Antibody Fv designs against an Acidobacteriota ferredoxin subunit

Target sequence: MIVKLCDAKDLPAAGELKSFRGGKDFEICITPSQEGAGKLLAFDNRCPHQHAPLSAGHMDGCRVVCPYHAWSWDVTTGKSDNAADPDLPRYEVRQYGDEVFIQLPGSAG

Starting Fv: VH: QVQLVQSGAEVKKPGASVKLSCKASGFNKSKLYISWVRQAPGQGLEWMGEIQFSTGDTNYAQKFQGRVTITADTSTSTAYMELSSLRSEDTAVYYCARAVLKKNKKNPEEYALLFDSWGQGTLVTVSS VL: DIQMTQSPSSLSASVGDKVTITCHASQGISNLLAWYQQKPGKAPKPLIYAASNLLSGVPSRFSGGGSGADYTLTISSLQPEDFATYYCQQSYSFQLTFGQGTKVEIK

Folding the sequences together gives this model.
Amino acid sequence: MIVKLCDAKDLPAAGELKSFRGGKDFEICITPSQEGAGKLLAFDNRCPHQHAPLSAGHMDGCRVVCPYHAWSWDVTTGKSDNAADPDLPRYEVRQYGDEVFIQLPGSAG
Amino acid sequence: QVQLVQSGAEVKKPGASVKLSCKASGFNKSKLYISWVRQAPGQGLEWMGEIQFSTGDTNYAQKFQGRVTITADTSTSTAYMELSSLRSEDTAVYYCARAVLKKNKKNPEEYALLFDSWGQGTLVTVSS
Amino acid sequence: DIQMTQSPSSLSASVGDKVTITCHASQGISNLLAWYQQKPGKAPKPLIYAASNLLSGVPSRFSGGGSGADYTLTISSLQPEDFATYYCQQSYSFQLTFGQGTKVEIK
Repeated sequence: MIVKLCDAKDLPAAGELKSFRGGKDFEICITPSQEGAGKLLAFDNRCPHQHAPLSAGHMDGCRVVCPYHAWSWDVTTGKSDNAADPDLPRYEVRQYGDEVFIQLPGSAG
Repeated sequence: QVQLVQSGAEVKKPGASVKLSCKASGFNKSKLYISWVRQAPGQGLEWMGEIQFSTGDTNYAQKFQGRVTITADTSTSTAYMELSSLRSEDTAVYYCARAVLKKNKKNPEEYALLFDSWGQGTLVTVSS
Repeated sequence: DIQMTQSPSSLSASVGDKVTITCHASQGISNLLAWYQQKPGKAPKPLIYAASNLLSGVPSRFSGGGSGADYTLTISSLQPEDFATYYCQQSYSFQLTFGQGTKVEIK
């Protein structure tokens, strides 16, 4: 389903991380890409390891680094540097005018 | 109200490219989202991609990724769609359409994309 | 991509008949479905958004319903101007898809 995530003016700078509430049940970390003309990248704000807030971490190239144990995920693929680790859930995001919209899973139906 | 006026019919050979235009009038540029949708003869509608006039951002249907390029000239309020490496199956009427995001009344956090205004269509014929 | 399948592909009906067209999505789409009418040689015209909301100027004989993956467009009393092809379109995903269409012919 498509939901409004934020106003475009509230987005972080490229390479910075910021979280927003995604509908009722999601917390979304968003970063404008440092490559590809600043395309928006959106993923679950909960670190797949132990649910640390990824928005409190940092970007290292295309990887988000978790603030607790420095585990990292490629935000363009969702893959960890360790193949045994869970993937980072990623979401499609679009800016329409001055508003940002995200595609989230709907209710189990 | 947005009015969308498209360029005229085109005849192309396989392997060529085509670039179509769509001029918009009566719109707020900050909220102008143009999609291209095609319809082969006797067939249904197929979304190809979109452009946001205010940002220049584009998104393409997976089927057309790598063959389609959508651009906009905000000074003339015109969107363009270029389709490369044409084949006979690309013979179709190509529409431009304005997208709007409408709240779902039953679940107001959700939005629906709706094409509320359409151009007249442009026939592209690809034949050897 | 979410596949949209309409049924029937075509139908013939008399003026005054009740006509029902169905649209099946390959997954649940949370009522994020639009219906369009297209007459020969013309661009599509929107009728309904979010499964059941009639657009301004659309006759009240048109109605939409359904939920989950299964949706309907109903014309309660078919008129001569309703002779057209009808398309559903999902917007649950940013990768928008249409049904293949249902042609309504007057007997």

The target was the ferredoxin subunit of a nitrite reductase and ring-hydroxylating dioxygenase, possibly one domain of it. The site spanned the strands Met1–Lys4, Val93–Tyr96 and Glu99–Gln103, with neighbouring loops at Lys39 and Gly106. HC and LC mark the binder's heavy and light chains, each numbered sequentially, and residues without either label belong to the target. Every structure and binding effect here came from a prediction model's assessment of the interface, not from measurement.

At the start, HC Tyr33, Glu50, Gln52 and Leu101 surrounded target Tyr96, and HC Glu50 formed a salt bridge with Arg94. HC Tyr111 paired its backbone with that of Ile2, while LC Phe94 lay across all three strands. The starting Fv was the first parent, and it held that role until a candidate scored above it.

Candidate 1. HC Ser30→Met with HC Leu101→Trp scored below the parent. In CDR-H3, the indole kept the leucine's contacts with Tyr96 and Phe101 and added Ile2, while HC Met30 only grazed Gly97, as serine had. HC Gln52 gained a hydrogen bond to the Gly97 backbone, but the HC Glu50 salt bridge to Arg94 disappeared, possibly because the bulky ring shifted the fit.

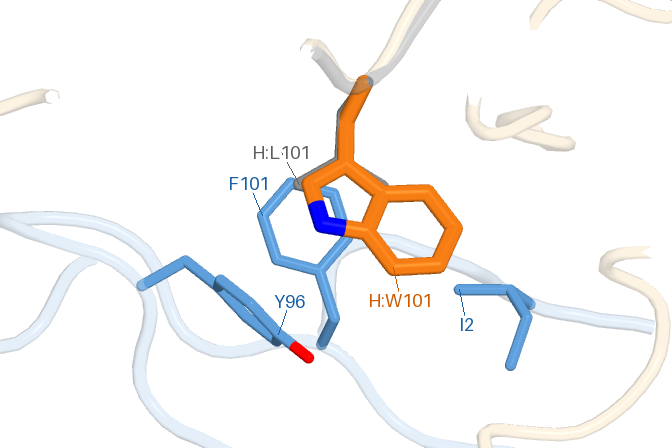
HC Leu101→Trp beside target Ile2, Tyr96 and Phe101, with the old side chain gray, the new one orange and the target blue. These views use one predicted model apiece and draw its polar contacts as dashes; the text follows the consensus of the predictions, so the two can differ.

Candidate 2. With HC Glu50→Trp, HC Glu109→Tyr and LC Phe94→Trp, the Fv was far less likely to bind, by the model. No reliable pose emerged, so new contacts could not be read. Tryptophan at HC 50 in CDR-H2 removed the charge that had paired with Arg94, a plausible cause, although three larger rings arrived together.

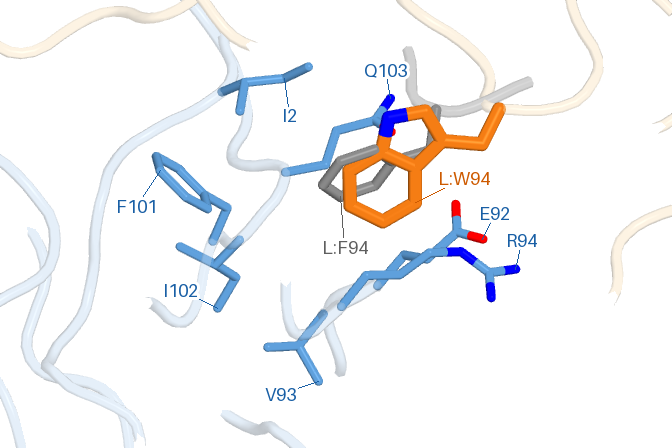
LC Phe94→Trp with target Ile2, Arg94, Phe101 and Gln103.

Candidate 3. LC Tyr92→Phe and LC Phe94→Asp, both in CDR-L3, weakened the modelled interaction. The aspartate gave up the ring's broad packing and sat against Glu92, making a backbone hydrogen bond but bringing two negative charges together. LC Phe92 traded contacts with Met1 and Gly106 for a backbone hydrogen bond to Gln103. Lost packing and repulsion at LC 94 seemed the likelier cost.

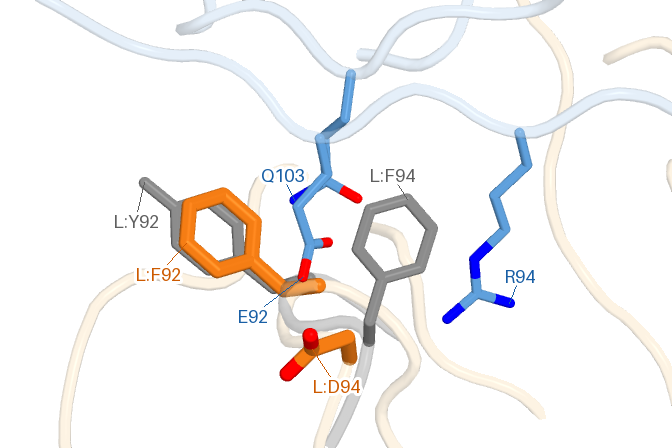
LC Phe94→Asp and Tyr92→Phe near target Glu92, Arg94 and Gln103, with the old binder laid onto the new pose.

Candidate 4. HC Glu109→Ser with LC Phe94→Trp scored about level with the parent. HC 109 in CDR-H3 made only glancing contacts before and after. The tryptophan packed on just Ile2 and Arg94 and lost the backbone bond to Gln103, a retreat the score did not reflect. Its tolerance here pointed suspicion in candidate 2 toward the HC edits.

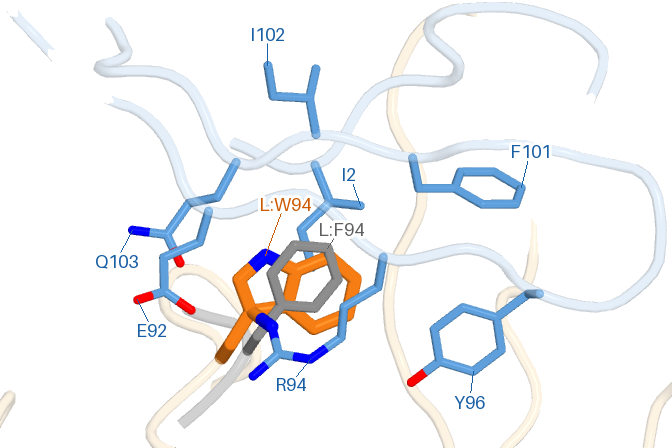
LC Phe94→Trp among target Ile2, Arg94, Tyr96 and Phe101.

Candidate 5. LC Ser30→Leu and LC Tyr92→Phe left the modelled interaction essentially unchanged. The CDR-L1 leucine packed on Gly106, which serine had only brushed, and LC Phe92 again exchanged Met1 and Gly106 for Gln103. New packing on Ile2 and Arg94 elsewhere may have offset LC Phe94 leaving Tyr96, Phe101 and Ile102. This supported the aspartate as the main liability in candidate 3.

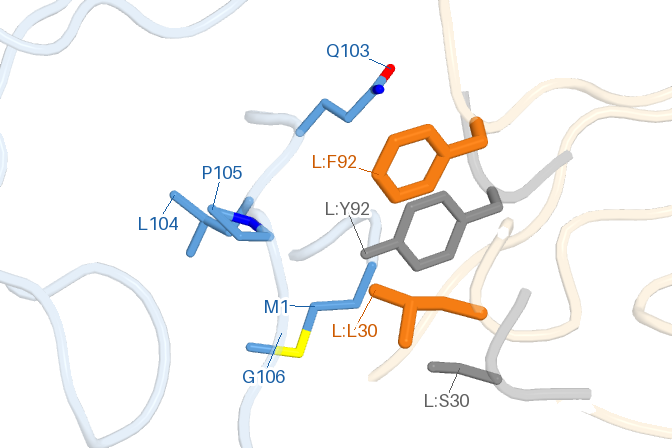
LC Tyr92→Phe and Ser30→Leu near target Met1, Gln103 and Gly106.

Candidate 6. HC Glu50→Gln, HC Asp57→Asn and HC Glu109→Asp scored far below the parent. The model could not place the Fv with confidence. HC 57 had made no stable contact and HC 109 only marginal ones, leaving HC 50 the leading suspect. Glutamine resembles glutamate in size but cannot form a salt bridge with Arg94.

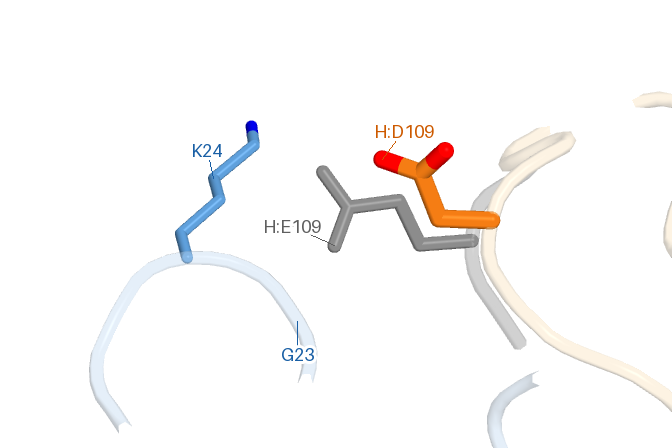
HC Glu109→Asp near target Gly23 and Lys24.

Candidate 7. After HC Glu109→Asn and HC Tyr111→Trp, the Fv was about as likely to bind as the parent, by the model. Tryptophan preserved the tyrosine's backbone pairing with Ile2 and its packing on Val3 and Phe101, so either ring appeared to suit this hydrophobic patch. The asparagine stayed peripheral.

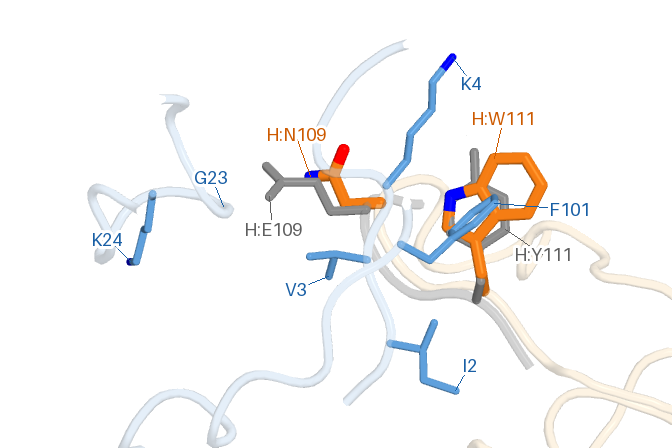
HC Tyr111→Trp and Glu109→Asn with target Ile2, Val3, Lys24 and Phe101.

Candidate 8. The pair HC Lys31→Arg and HC Leu101→Asp made the modelled interaction far weaker. No dependable pose was found. The CDR-H1 edit kept the charge of a residue with no lasting contact, whereas aspartate replaced a leucine resting on Tyr96 and Phe101. The cost of burying a carboxylate against those rings was the more probable explanation.

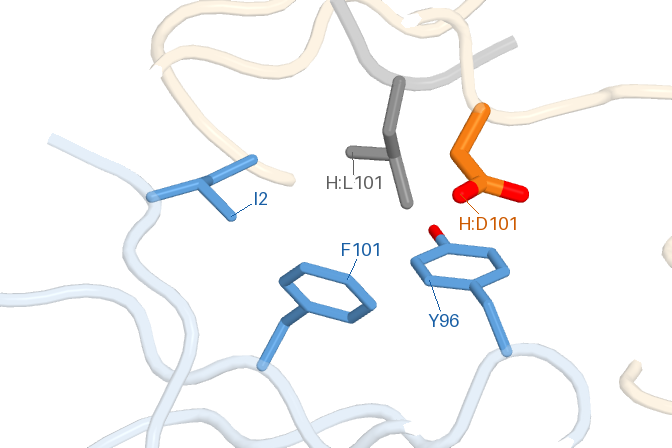
HC Leu101→Asp with target Ile2, Tyr96 and Phe101.

Candidate 9. HC Glu110→Val with HC Tyr111→Ser fell below the parent in score. Valine still packed on Met1, and serine kept the backbone pairing with Ile2, but the ring's contacts with Val3 and Phe101 were gone. New contacts from HC Thr55 to Gln95 and from the HC Glu109 backbone to Lys4 apparently did not make up for them.

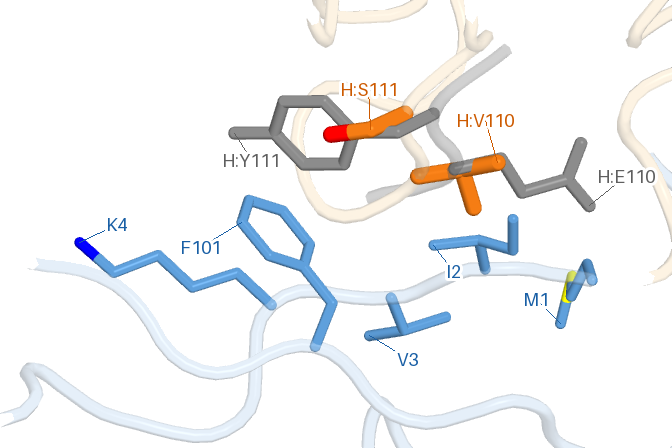
HC Tyr111→Ser and Glu110→Val along target Met1, Ile2, Val3 and Phe101.

Candidate 10. HC Tyr33→Val, HC Asp57→Val and LC Ser93→Ile made the modelled interaction far stronger, and this candidate became the parent. HC Val33 in CDR-H1 still packed on Tyr96, without the old hydrogen bond to its backbone. HC Val57 in CDR-H2 packed on Gly38 and Lys39, where aspartate had held no steady contact. LC Ile93 replaced a hydrogen bond to Gln103 with packing, and HC Lys31 reached Gly97. Branched nonpolar side chains may have fitted these edges more snugly and cost less to remove from water, but no edit was isolated.

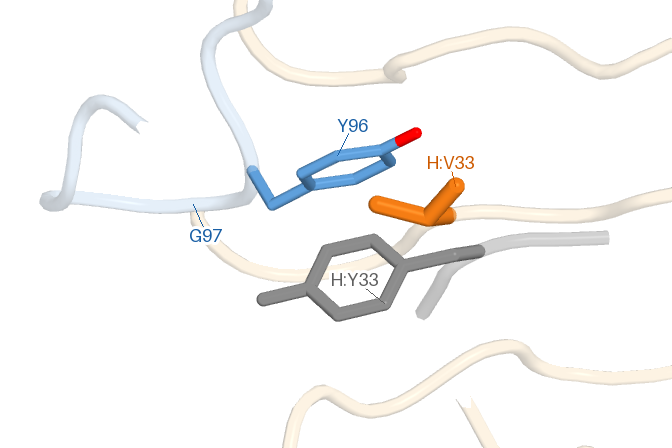
HC Tyr33→Val beside target Tyr96 and Gly97.

Candidate 11. HC Glu50→Asp, HC Gln52→Ser and LC Phe94→Tyr left the Fv less likely to bind than its new parent, by the model. Aspartate kept the charge but lost both Arg94 and Tyr96, presumably for lack of reach. Serine also left Tyr96, and LC Tyr94 packed only on Glu92 and Arg94, perhaps because its hydroxyl suited the nonpolar patch poorly. Gains elsewhere, including a salt bridge from HC Lys31 to Glu99, did not compensate.

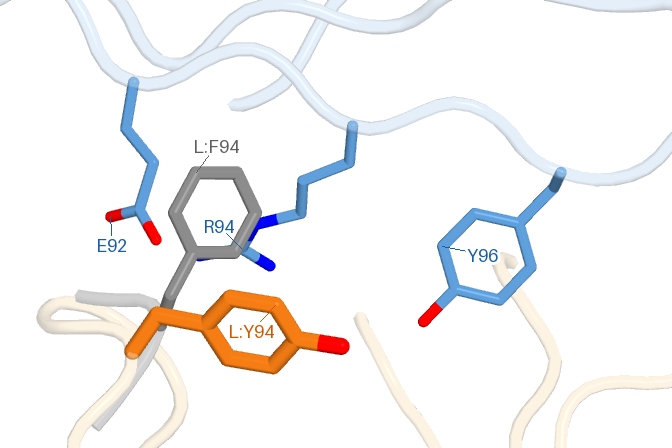
LC Phe94→Tyr near target Glu92, Arg94 and Tyr96, with the old binder laid onto the new pose.

Candidate 12. HC Leu101→Pro with HC Glu110→Val scored above the parent and replaced it. Proline kept the packing on Tyr96 and Phe101, while valine only skimmed Met1, Ile2 and Val3. HC Leu113 now packed on Ile2, and HC Gln52 on Gln95. The edited residues' own contacts did little to explain the gain, though a compact, rigid proline may have settled CDR-H3. The same valine had appeared in candidate 9, there without the ring at HC 111.

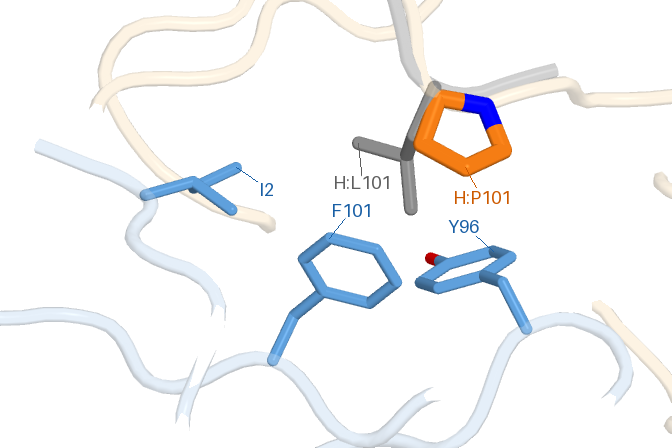
HC Leu101→Pro against target Ile2, Tyr96 and Phe101.

Candidate 13. With HC Thr55→Ile, LC Ile93→Tyr and LC Phe94→Glu, the modelled interaction became far weaker. The glutamate formed a salt bridge with Arg94, but lay close to the like-charged Glu92 and kept packing only on Gln103. LC Tyr93 lost steady contact, and HC Glu50 lost its hydrogen bond to Tyr96. HC Ile55 did pack on Gly38. As in candidate 3, an acid seemed a poor substitute for the LC 94 ring.

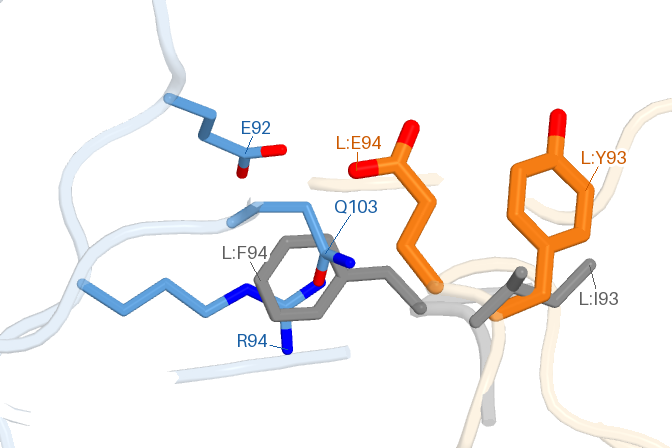
LC Phe94→Glu and Ile93→Tyr near target Glu92, Arg94 and Gln103, with the old binder laid onto the new pose.

Candidate 14. HC Thr58→Gln, HC Asn59→Tyr and LC Tyr92→Phe scored much the same as the parent, which was retained. Both CDR-H2 hydrogen bonds to Lys39 were lost, as was HC Val57's packing on Gly38. In exchange, HC Tyr59 packed on Lys39 and Arg94 and bonded to the Val93 backbone. LC Phe92 kept Met1 and swapped its hydrogen bond to Gly106 for packing. These trades appeared to cancel.

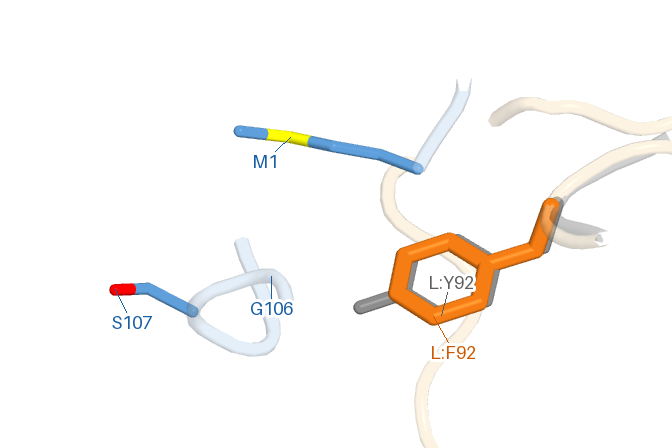
LC Tyr92→Phe beside target Met1, Gly106 and Ser107.

Candidate 12 was the best design overall, scoring far above the start with a confidently predicted interface. It carried HC Tyr33→Val, Asp57→Val, Leu101→Pro and Glu110→Val, together with LC Ser93→Ile.

Final Fv: VH: QVQLVQSGAEVKKPGASVKLSCKASGFNKSKLVISWVRQAPGQGLEWMGEIQFSTGVTNYAQKFQGRVTITADTSTSTAYMELSSLRSEDTAVYYCARAVPKKNKKNPEVYALLFDSWGQGTLVTVSS VL: DIQMTQSPSSLSASVGDKVTITCHASQGISNLLAWYQQKPGKAPKPLIYAASNLLSGVPSRFSGGGSGADYTLTISSLQPEDFATYYCQQSYIFQLTFGQGTKVEIK

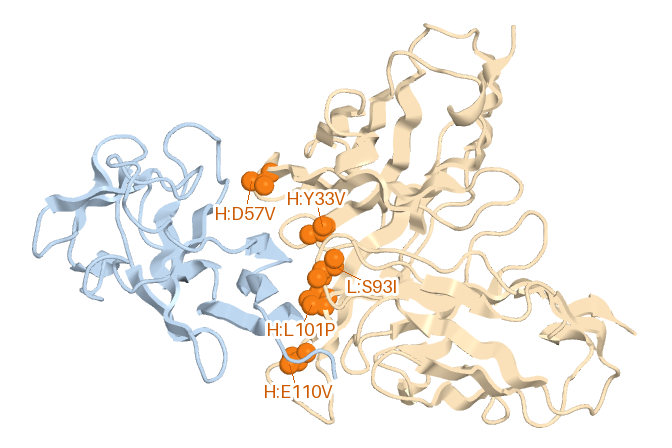
The whole final complex, with the target pale blue, the binder pale orange and the side chains that differ from the start as orange spheres.

The predictions favored a binder that covered target Ile2, Tyr96 and Phe101 with nonpolar side chains and paired a charge with Arg94. That meant glutamate at HC 50, apparently for both charge and reach, and a compact nonpolar residue at HC 101, with proline in the best design. HC 111 suited tyrosine or tryptophan, with its backbone paired to Ile2. At LC 94, phenylalanine made the broadest contact and tryptophan was tolerated. Around this core, the model preferred valine at HC 33 and HC 57 and isoleucine at LC 93, taken as a set. HC 109 accepted serine or asparagine, and LC 92 could spare its hydroxyl.

The predictions argued against replacing HC Glu50, putting aspartate or tryptophan at HC 101, removing the ring at HC 111, or placing an acid at LC 94 beside target Glu92. Because every candidate combined edits, these single-position preferences remained inferences.